# Side-chain substitutions in a minibinder against a T9SS sorting domain

This site mixes oily side chains, positive charges and exposed backbone across a set of strands and loops. A helical binder has to cover the nonpolar parts without stranding the polar groups next to them. The target is a T9SS type A sorting domain-containing protein from Chitinophagaceae, and the binder is a 79-residue minibinder.

Target sequence: MEEASAKLIKFYPNPATSDITFEYQYGYDKSYTLQLYNFLGKKVYELTTTSPKISLSLTNFFRGIYVYQLRDKRGKIVESGKFQVVK

Starting binder: RDEMEERFDRVLRFLRRSGNPSLRRFARVFARYYRRYRRNRGRSPREADRIFDAMSSEFPRRLGSPVFMEFQEALIEQQ

Computed backbone of the complex, before any changes:
Amino acid sequence: MEEASAKLIKFYPNPATSDITFEYQYGYDKSYTLQLYNFLGKKVYELTTTSPKISLSLTNFFRGIYVYQLRDKRGKIVESGKFQVVK
Amino acid sequence: RDEMEERFDRVLRFLRRSGNPSLRRFARVFARYYRRYRRNRGRSPREADRIFDAMSSEFPRRLGSPVFMEFQEALIEQQ
């Protein structure tokens, strides 16, 4: 099966400075969990929500690359990506 | 020893034991940054923070996005 995957979430700005917004394109009524990890694999943020947007302050984030993961209710990763924080 | 140093050690072990030759080679680069970070952490917190930032910025560029993401996903699942 060829899987044409549309991204569930978009995020902006990237690179980000003081804040970043994660915006669900669809499926947010399914209570996805957004998790962010630093480059050492430490989870630095987690939110489960049905809201179509998540706004996050980056005041306490070091600059650099972060990995995000979206998980469904069963804990399965349905999307991953990275974004950059610049200061 | 604190939580941050434990994570650095865990990541270094993961890289050294990887079946991916690119990650095994990258372990040497990671080890160099980690030594500099450790040396500065108690003596110069600002310099240690700069080294941390440099690692976080450099690693995806050195590995390329697909390898970096594979490494990160495996690391996250390990915990």

Nothing here is measured in a lab: both the structures and the effect of each substitution are computed.

Each candidate is compared with the reference, meaning the best design so far. Residues belong to the binder unless I label them as the target's.

## R7->E

R7, in helix 1, lies against target L40 and K42 and hydrogen bonds to the backbone of target G41. The R7->E variant is predicted to bind more weakly than the reference. Glutamate keeps both side-chain contacts but loses the hydrogen bond. It cannot donate to a backbone carbonyl, and a negative charge beside the lysine apparently does not compensate.

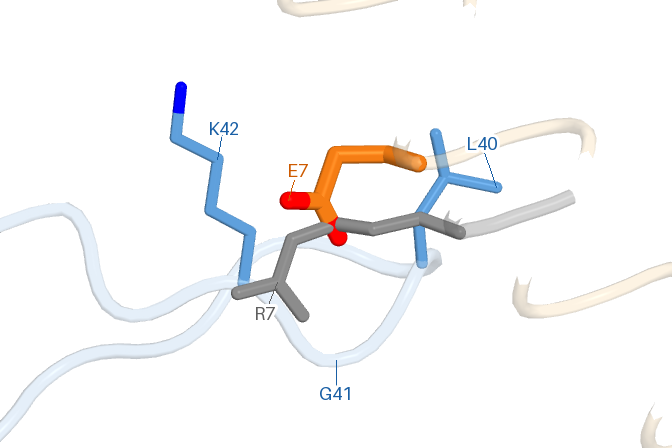
R7->E beside target L40, G41 and K42, with the old side chain gray, the new one orange and target residues blue. Here and below, any dashes link polar atoms that lie close in one sampled model; the text follows the consensus of the predictions, so the two can differ.

## E77->Q

E77, in helix 4, only grazes target I77. Per the model, E77->Q probably leaves affinity about where it is, so the reference stays. Glutamine finds no lasting contact, and the salt bridge from D53 to target R63 disappears. Neither the charge here nor that bridge seems decisive.

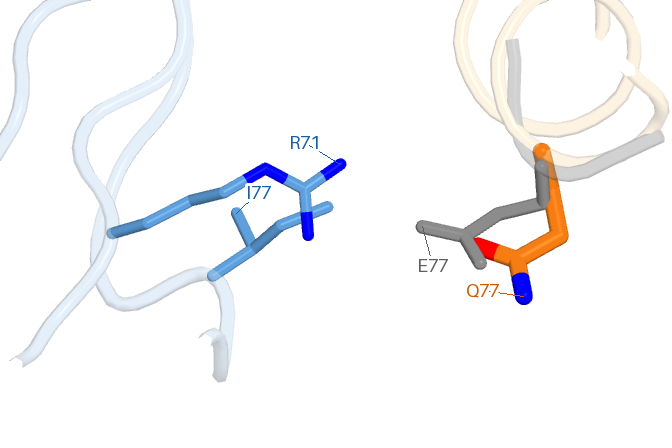
E77->Q with target R71 and I77.

## I76->Q

I76, in helix 4, rests on target Y37 and Q69. For the binder carrying I76->Q, predicted association is less favorable than for the reference. Glutamine retains only target Y37, and neighboring L75 comes away from target L40 and G41. A flexible polar side chain probably seats this end of the helix less well.

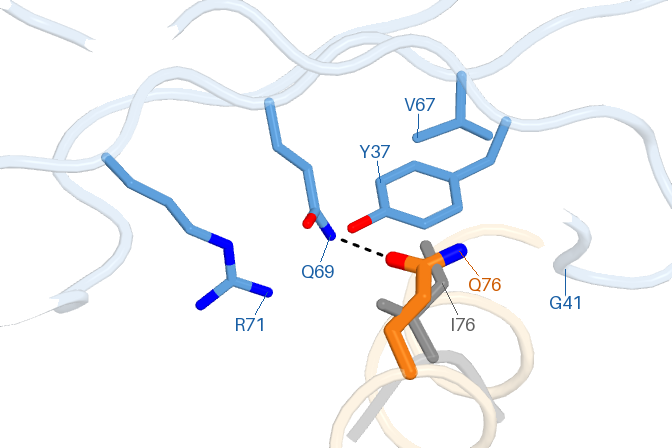
I76->Q with target Y37, G41, V67, Q69 and R71.

## I76->R

The same isoleucine, against target Y37 and Q69, now becomes arginine. This candidate underperforms the reference in modelled binding. R76 keeps target Y37 but brings its charge close to target R71. E73 loses its hydrogen bond to target S80, and L75 leaves target L40. Repulsion may contribute, although the neutral glutamine result suggests that losing isoleucine's fit is costly enough.

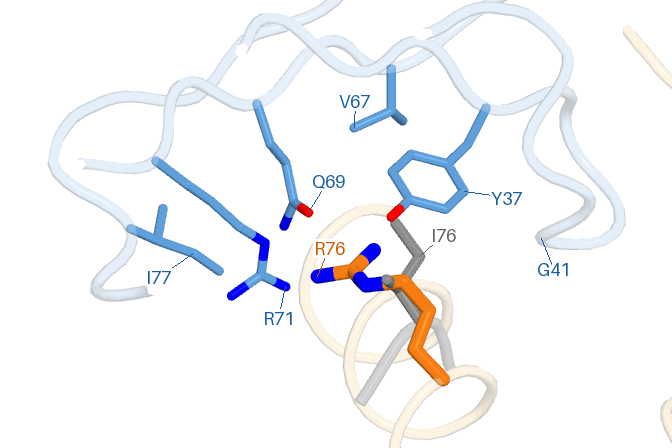
I76->R with target Y37, G41, V67, Q69, R71 and I77.

## S56->Y

S56, in helix 3, touches target F39 and G64 and hydrogen bonds to the backbone of target I65. With S56->Y, affinity is expected to fall. Tyrosine contacts all of those residues but gives up the hydrogen bond. Its hydroxyl is presumably carried too far out to serve the backbone the way serine's does.

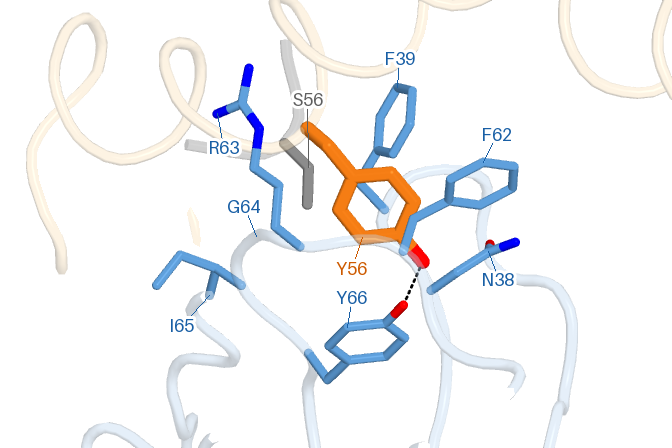
S56->Y with target N38, F39, F62, R63, G64, I65 and Y66.

## I76->W

Here tryptophan replaces the isoleucine that sits on target Y37 and Q69. The predicted binding of I76->W is far weaker than that of the reference. The model cannot place this binder reliably, so there are no new contacts to read. Taken with glutamine and arginine, the result suggests a spot suited to compact nonpolar shapes, where an indole is too bulky.

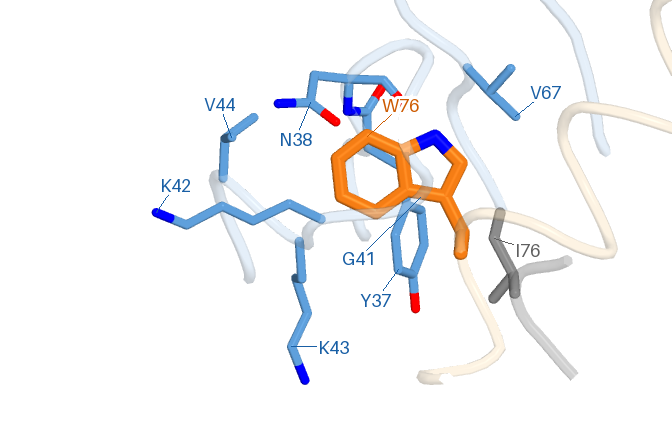
I76->W overlaid on the reference pose, with target Y37, N38, G41, K42, K43, V44 and V67.

## D49->E

D49, in helix 3, just brushes target F62. According to the model, D49->E probably raises affinity, and it becomes the reference. E49 now lies against target F62, while F52 picks up target L40 and L75 loses target G41. The charge is unchanged, so the likely benefit is the extra methylene reaching the ring, perhaps helped by glutamate's greater liking for helices.

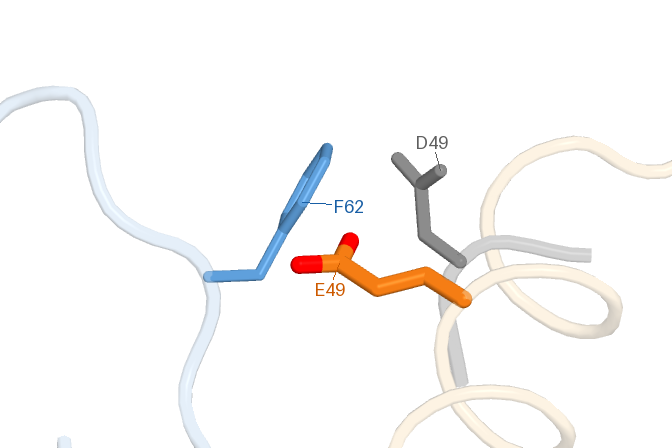
D49->E with target F62.

## F8->I

F8, in helix 1, sits against target L40. With F8->I, predicted association is strongly disfavored relative to the reference, and no dependable bound arrangement emerges. Being hydrophobic is evidently not enough. A short, branched side chain may leave unfilled the space that the aromatic ring occupies.

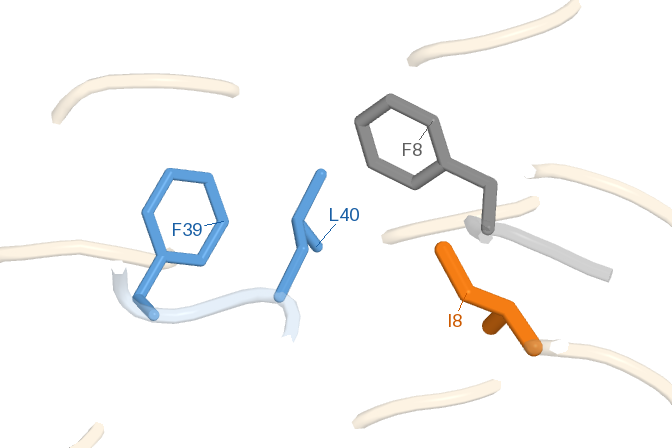
F8->I with target F39 and L40.

## E77->V

In the current reference, E77 forms a salt bridge with target R71. The binder carrying E77->V falls far below the reference in predicted binding. Valine makes no stable target contact, though L75 regains target G41. The lost bridge is a tempting explanation, but the earlier glutamine was tolerated without one. Valine's beta branch may instead disturb the end of helix 4.

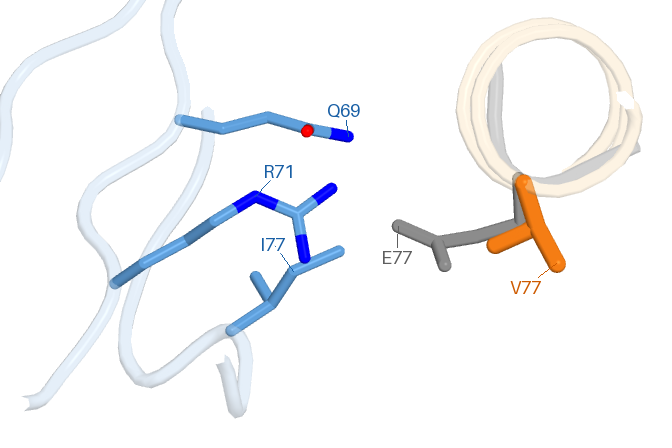
E77->V with target Q69, R71 and I77.

## R50->W

R50, in helix 3, has no persistent contact with the target. Should the binder carry R50->W, its computed affinity drops. Tryptophan does not engage the target either, and the only contact change is L75 returning to target G41. The contacts do not explain this result.

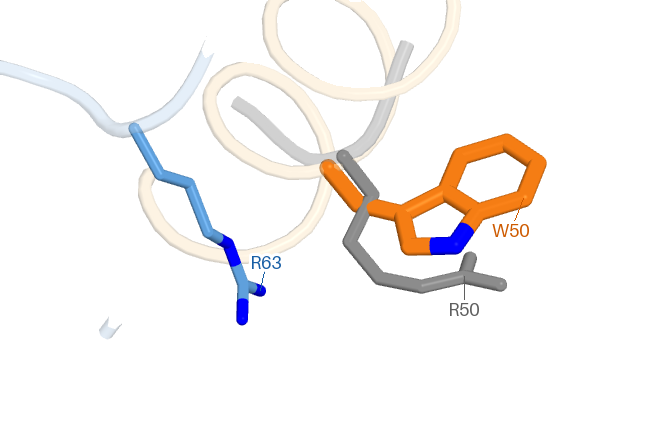
R50->W with target R63.

## E77->A

Alanine now replaces the glutamate that pairs with target R71. The E77->A variant has predicted binding on par with the reference, which is retained. Alanine loses the salt bridge and makes no lasting contact in its place. The bridge therefore looks dispensable, and since alanine suits helices, this supports the idea that valine's problem is its shape.

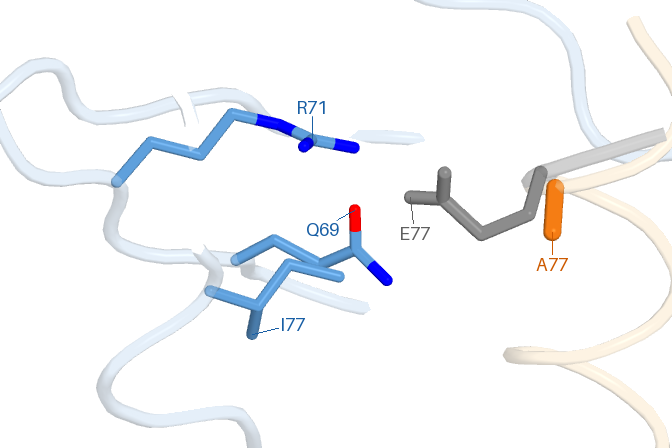
E77->A with target Q69, R71 and I77.

## M69->R

M69, in helix 4, spreads over target V67, S80, G81 and K82. Per the model, M69->R probably lowers affinity sharply, and the complex has no trustworthy pose. Methionine can mold itself to this strand surface. Arginine would likely put a partly buried positive charge there, close to a target lysine.

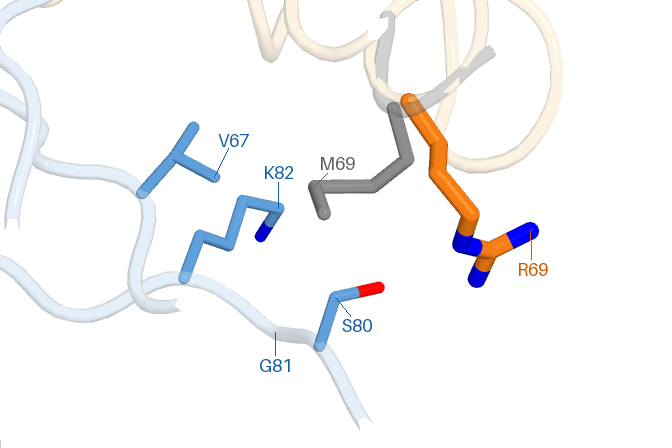
M69->R overlaid on the reference pose, with target V67, S80, G81 and K82.

## R7->F

Phenylalanine replaces the arginine that lies along target L40 and K42 and bonds to the target G41 backbone. For this candidate, modelled association is much less favorable than for the reference, with no reliable placement on the target. Like glutamate, phenylalanine has no side-chain donor for the backbone. Its rigid ring may also fit poorly where a flexible chain ran.

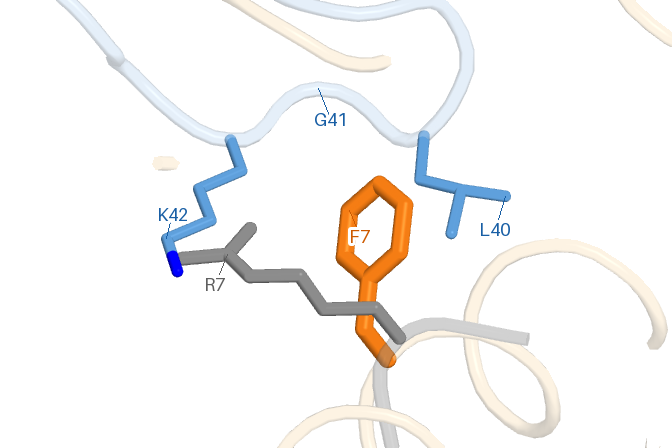
R7->F overlaid on the reference pose, with target L40, G41 and K42.

## F8->Y

This substitution adds a hydroxyl to the ring that contacts target L40. The F8->Y binder outperforms the reference in predicted binding and takes its place, with E49 carried along. Y8 touches both target F39 and L40. Elsewhere, E3 reaches target K42, M4 reaches target F62 and E49 hydrogen bonds to the backbone of target R63, while P60 slips off target I65.

The hydroxyl has no hydrogen bond of its own to the target. My reading is that tyrosine preserves the ring that isoleucine lacked and settles helix 1 more closely against the site.

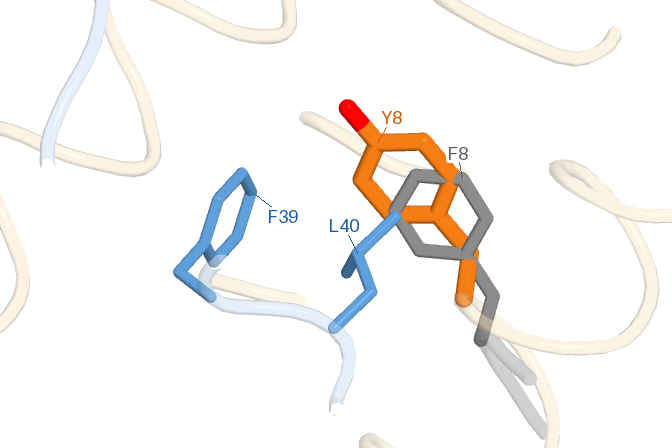
F8->Y with target F39 and L40.

## P60->V

P60, in helix 3, now only skims target I65 and K82. With P60->V, affinity is expected to rise, and this becomes the reference, keeping Y8 and E49. Valine packs against both target residues. F52 gains target G64 as S56 loses it, and F68 gains target F39. The methyl groups probably suit the isoleucine and the lysine's hydrocarbon stem, and removing proline may also relax the helix.

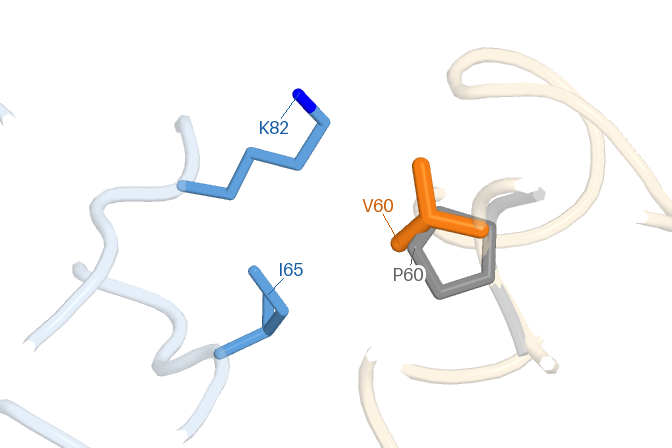
P60->V with target I65 and K82.

## L23->D

L23, in helix 2, makes no regular contact with the target. The computed binding of L23->D is far weaker than that of the reference, and the model settles on no convincing complex. Interface contacts cannot account for this. The leucine may support the binder's own core, which a charged aspartate would disrupt.

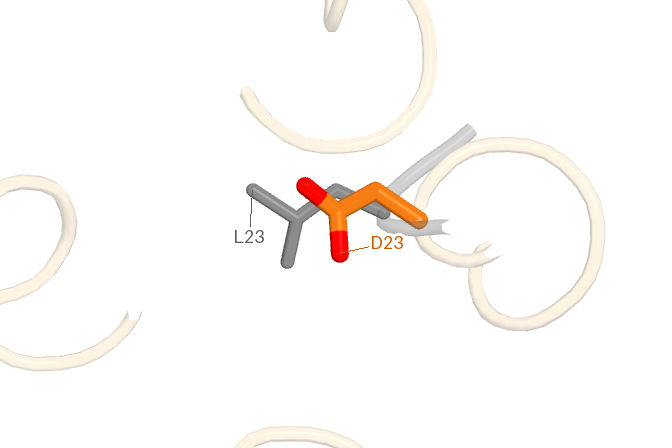
L23->D overlaid on the reference pose, with no target residue near enough to draw.

## Q72->M

Q72, in helix 4, lies against target F39 and V67 and hydrogen bonds to the backbone of that phenylalanine. The model suggests that Q72->M does little to affinity, so glutamine stays. Methionine keeps the packing without the hydrogen bond, and L75 loses target L40 and G41. A more nonpolar chain of similar length may offset those losses.

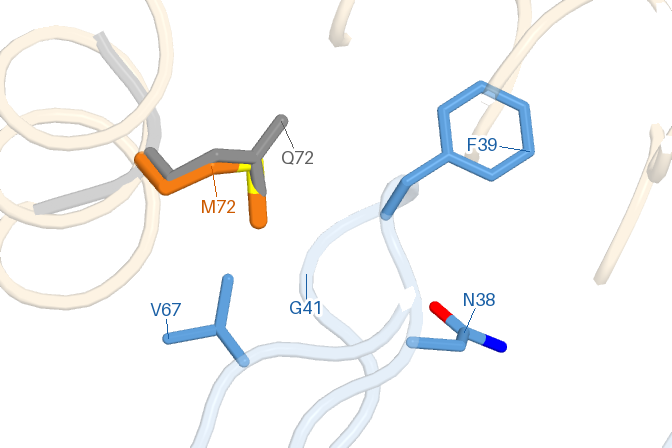
Q72->M with target N38, F39, G41 and V67.

## S65->D

S65, in helix 4, hydrogen bonds to target K82. For the binder carrying S65->D, predicted association is level with the reference, and the substitution is not kept. Aspartate touches the lysine and forms a salt bridge with it, but M69 loses its contact with the same residue. This looks like an even trade, plausibly because a salt bridge exposed to water adds little.

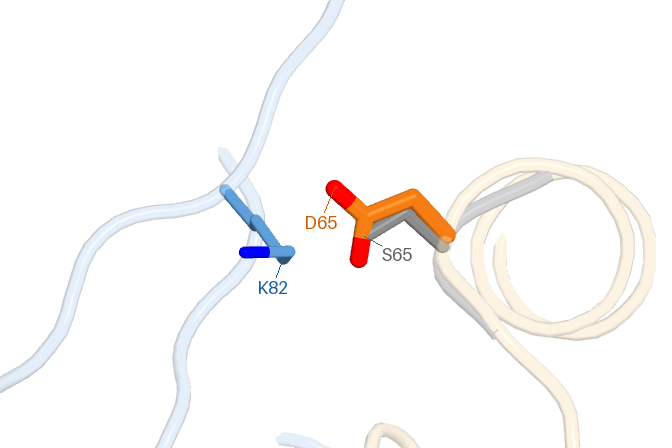
S65->D with target K82.

## E73->Q

E73, in helix 4, hydrogen bonds to target S80. The E73->Q candidate roughly matches the reference in modelled binding, so glutamate remains. Glutamine drops the hydrogen bond and leans on target I77 instead, while I76 loses target Q69. The position seems able to exchange one peripheral contact for another.

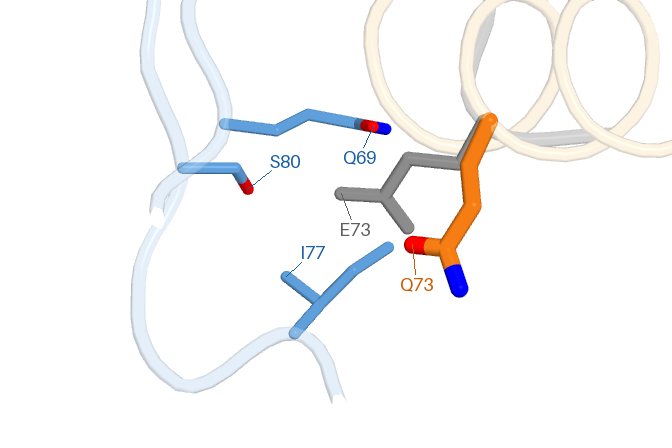
E73->Q with target Q69, I77 and S80.

## The resulting design and what the target wants

The best design overall carries F8->Y, D49->E and P60->V. It is predicted to bind far better than the starting binder, with a confidently modelled interface.

Final binder: RDEMEERYDRVLRFLRRSGNPSLRRFARVFARYYRRYRRNRGRSPREAERIFDAMSSEFVRRLGSPVFMEFQEALIEQQ

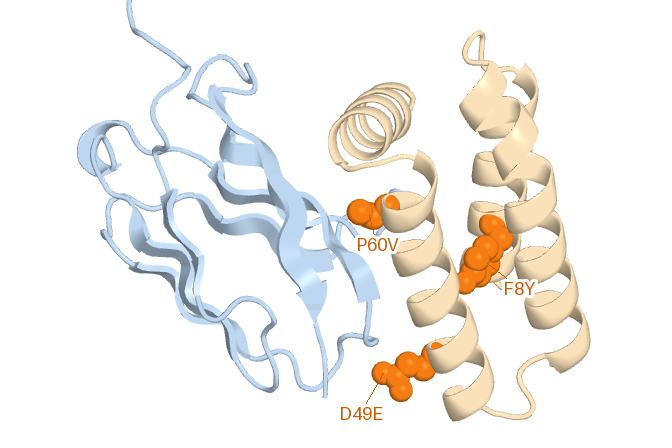
The final complex, with the target pale blue, the binder pale orange and side chains that differ from the start shown as orange spheres.

The predictions favor close nonpolar cover of target F39 and L40, supplied by Y8, V11, F52, M55, F68 and L75. Position 8 prefers an aromatic ring, with tyrosine ahead of phenylalanine. Around that center, they favor glutamate at 49 to reach target F62 and R63, valine at 60 against target I65 and K82, methionine at 69 across the strands, and isoleucine at 76 on target Y37 and Q69. Of these, V11, F52, M55, F68 and L75 are never varied, so their roles rest on the modelled structure alone.

The favored polar side chains are arginine at 7 and a small serine at 56, which bond to the backbone of target G41 and I65. Position 72 accepts glutamine or methionine, and gaining or losing charge pairs and hydrogen bonds at 65, 73 and 77 can leave predicted affinity much the same.

The predictions argue against large rings at 7, 56 and 76, isoleucine at 8, polar replacements at 76, and arginine at 69 or 76, near the target's own positive charges. They also disfavor aspartate at 23, tryptophan at 50 and valine at 77, so positions with little or no hold on the target still need side chains chosen with care.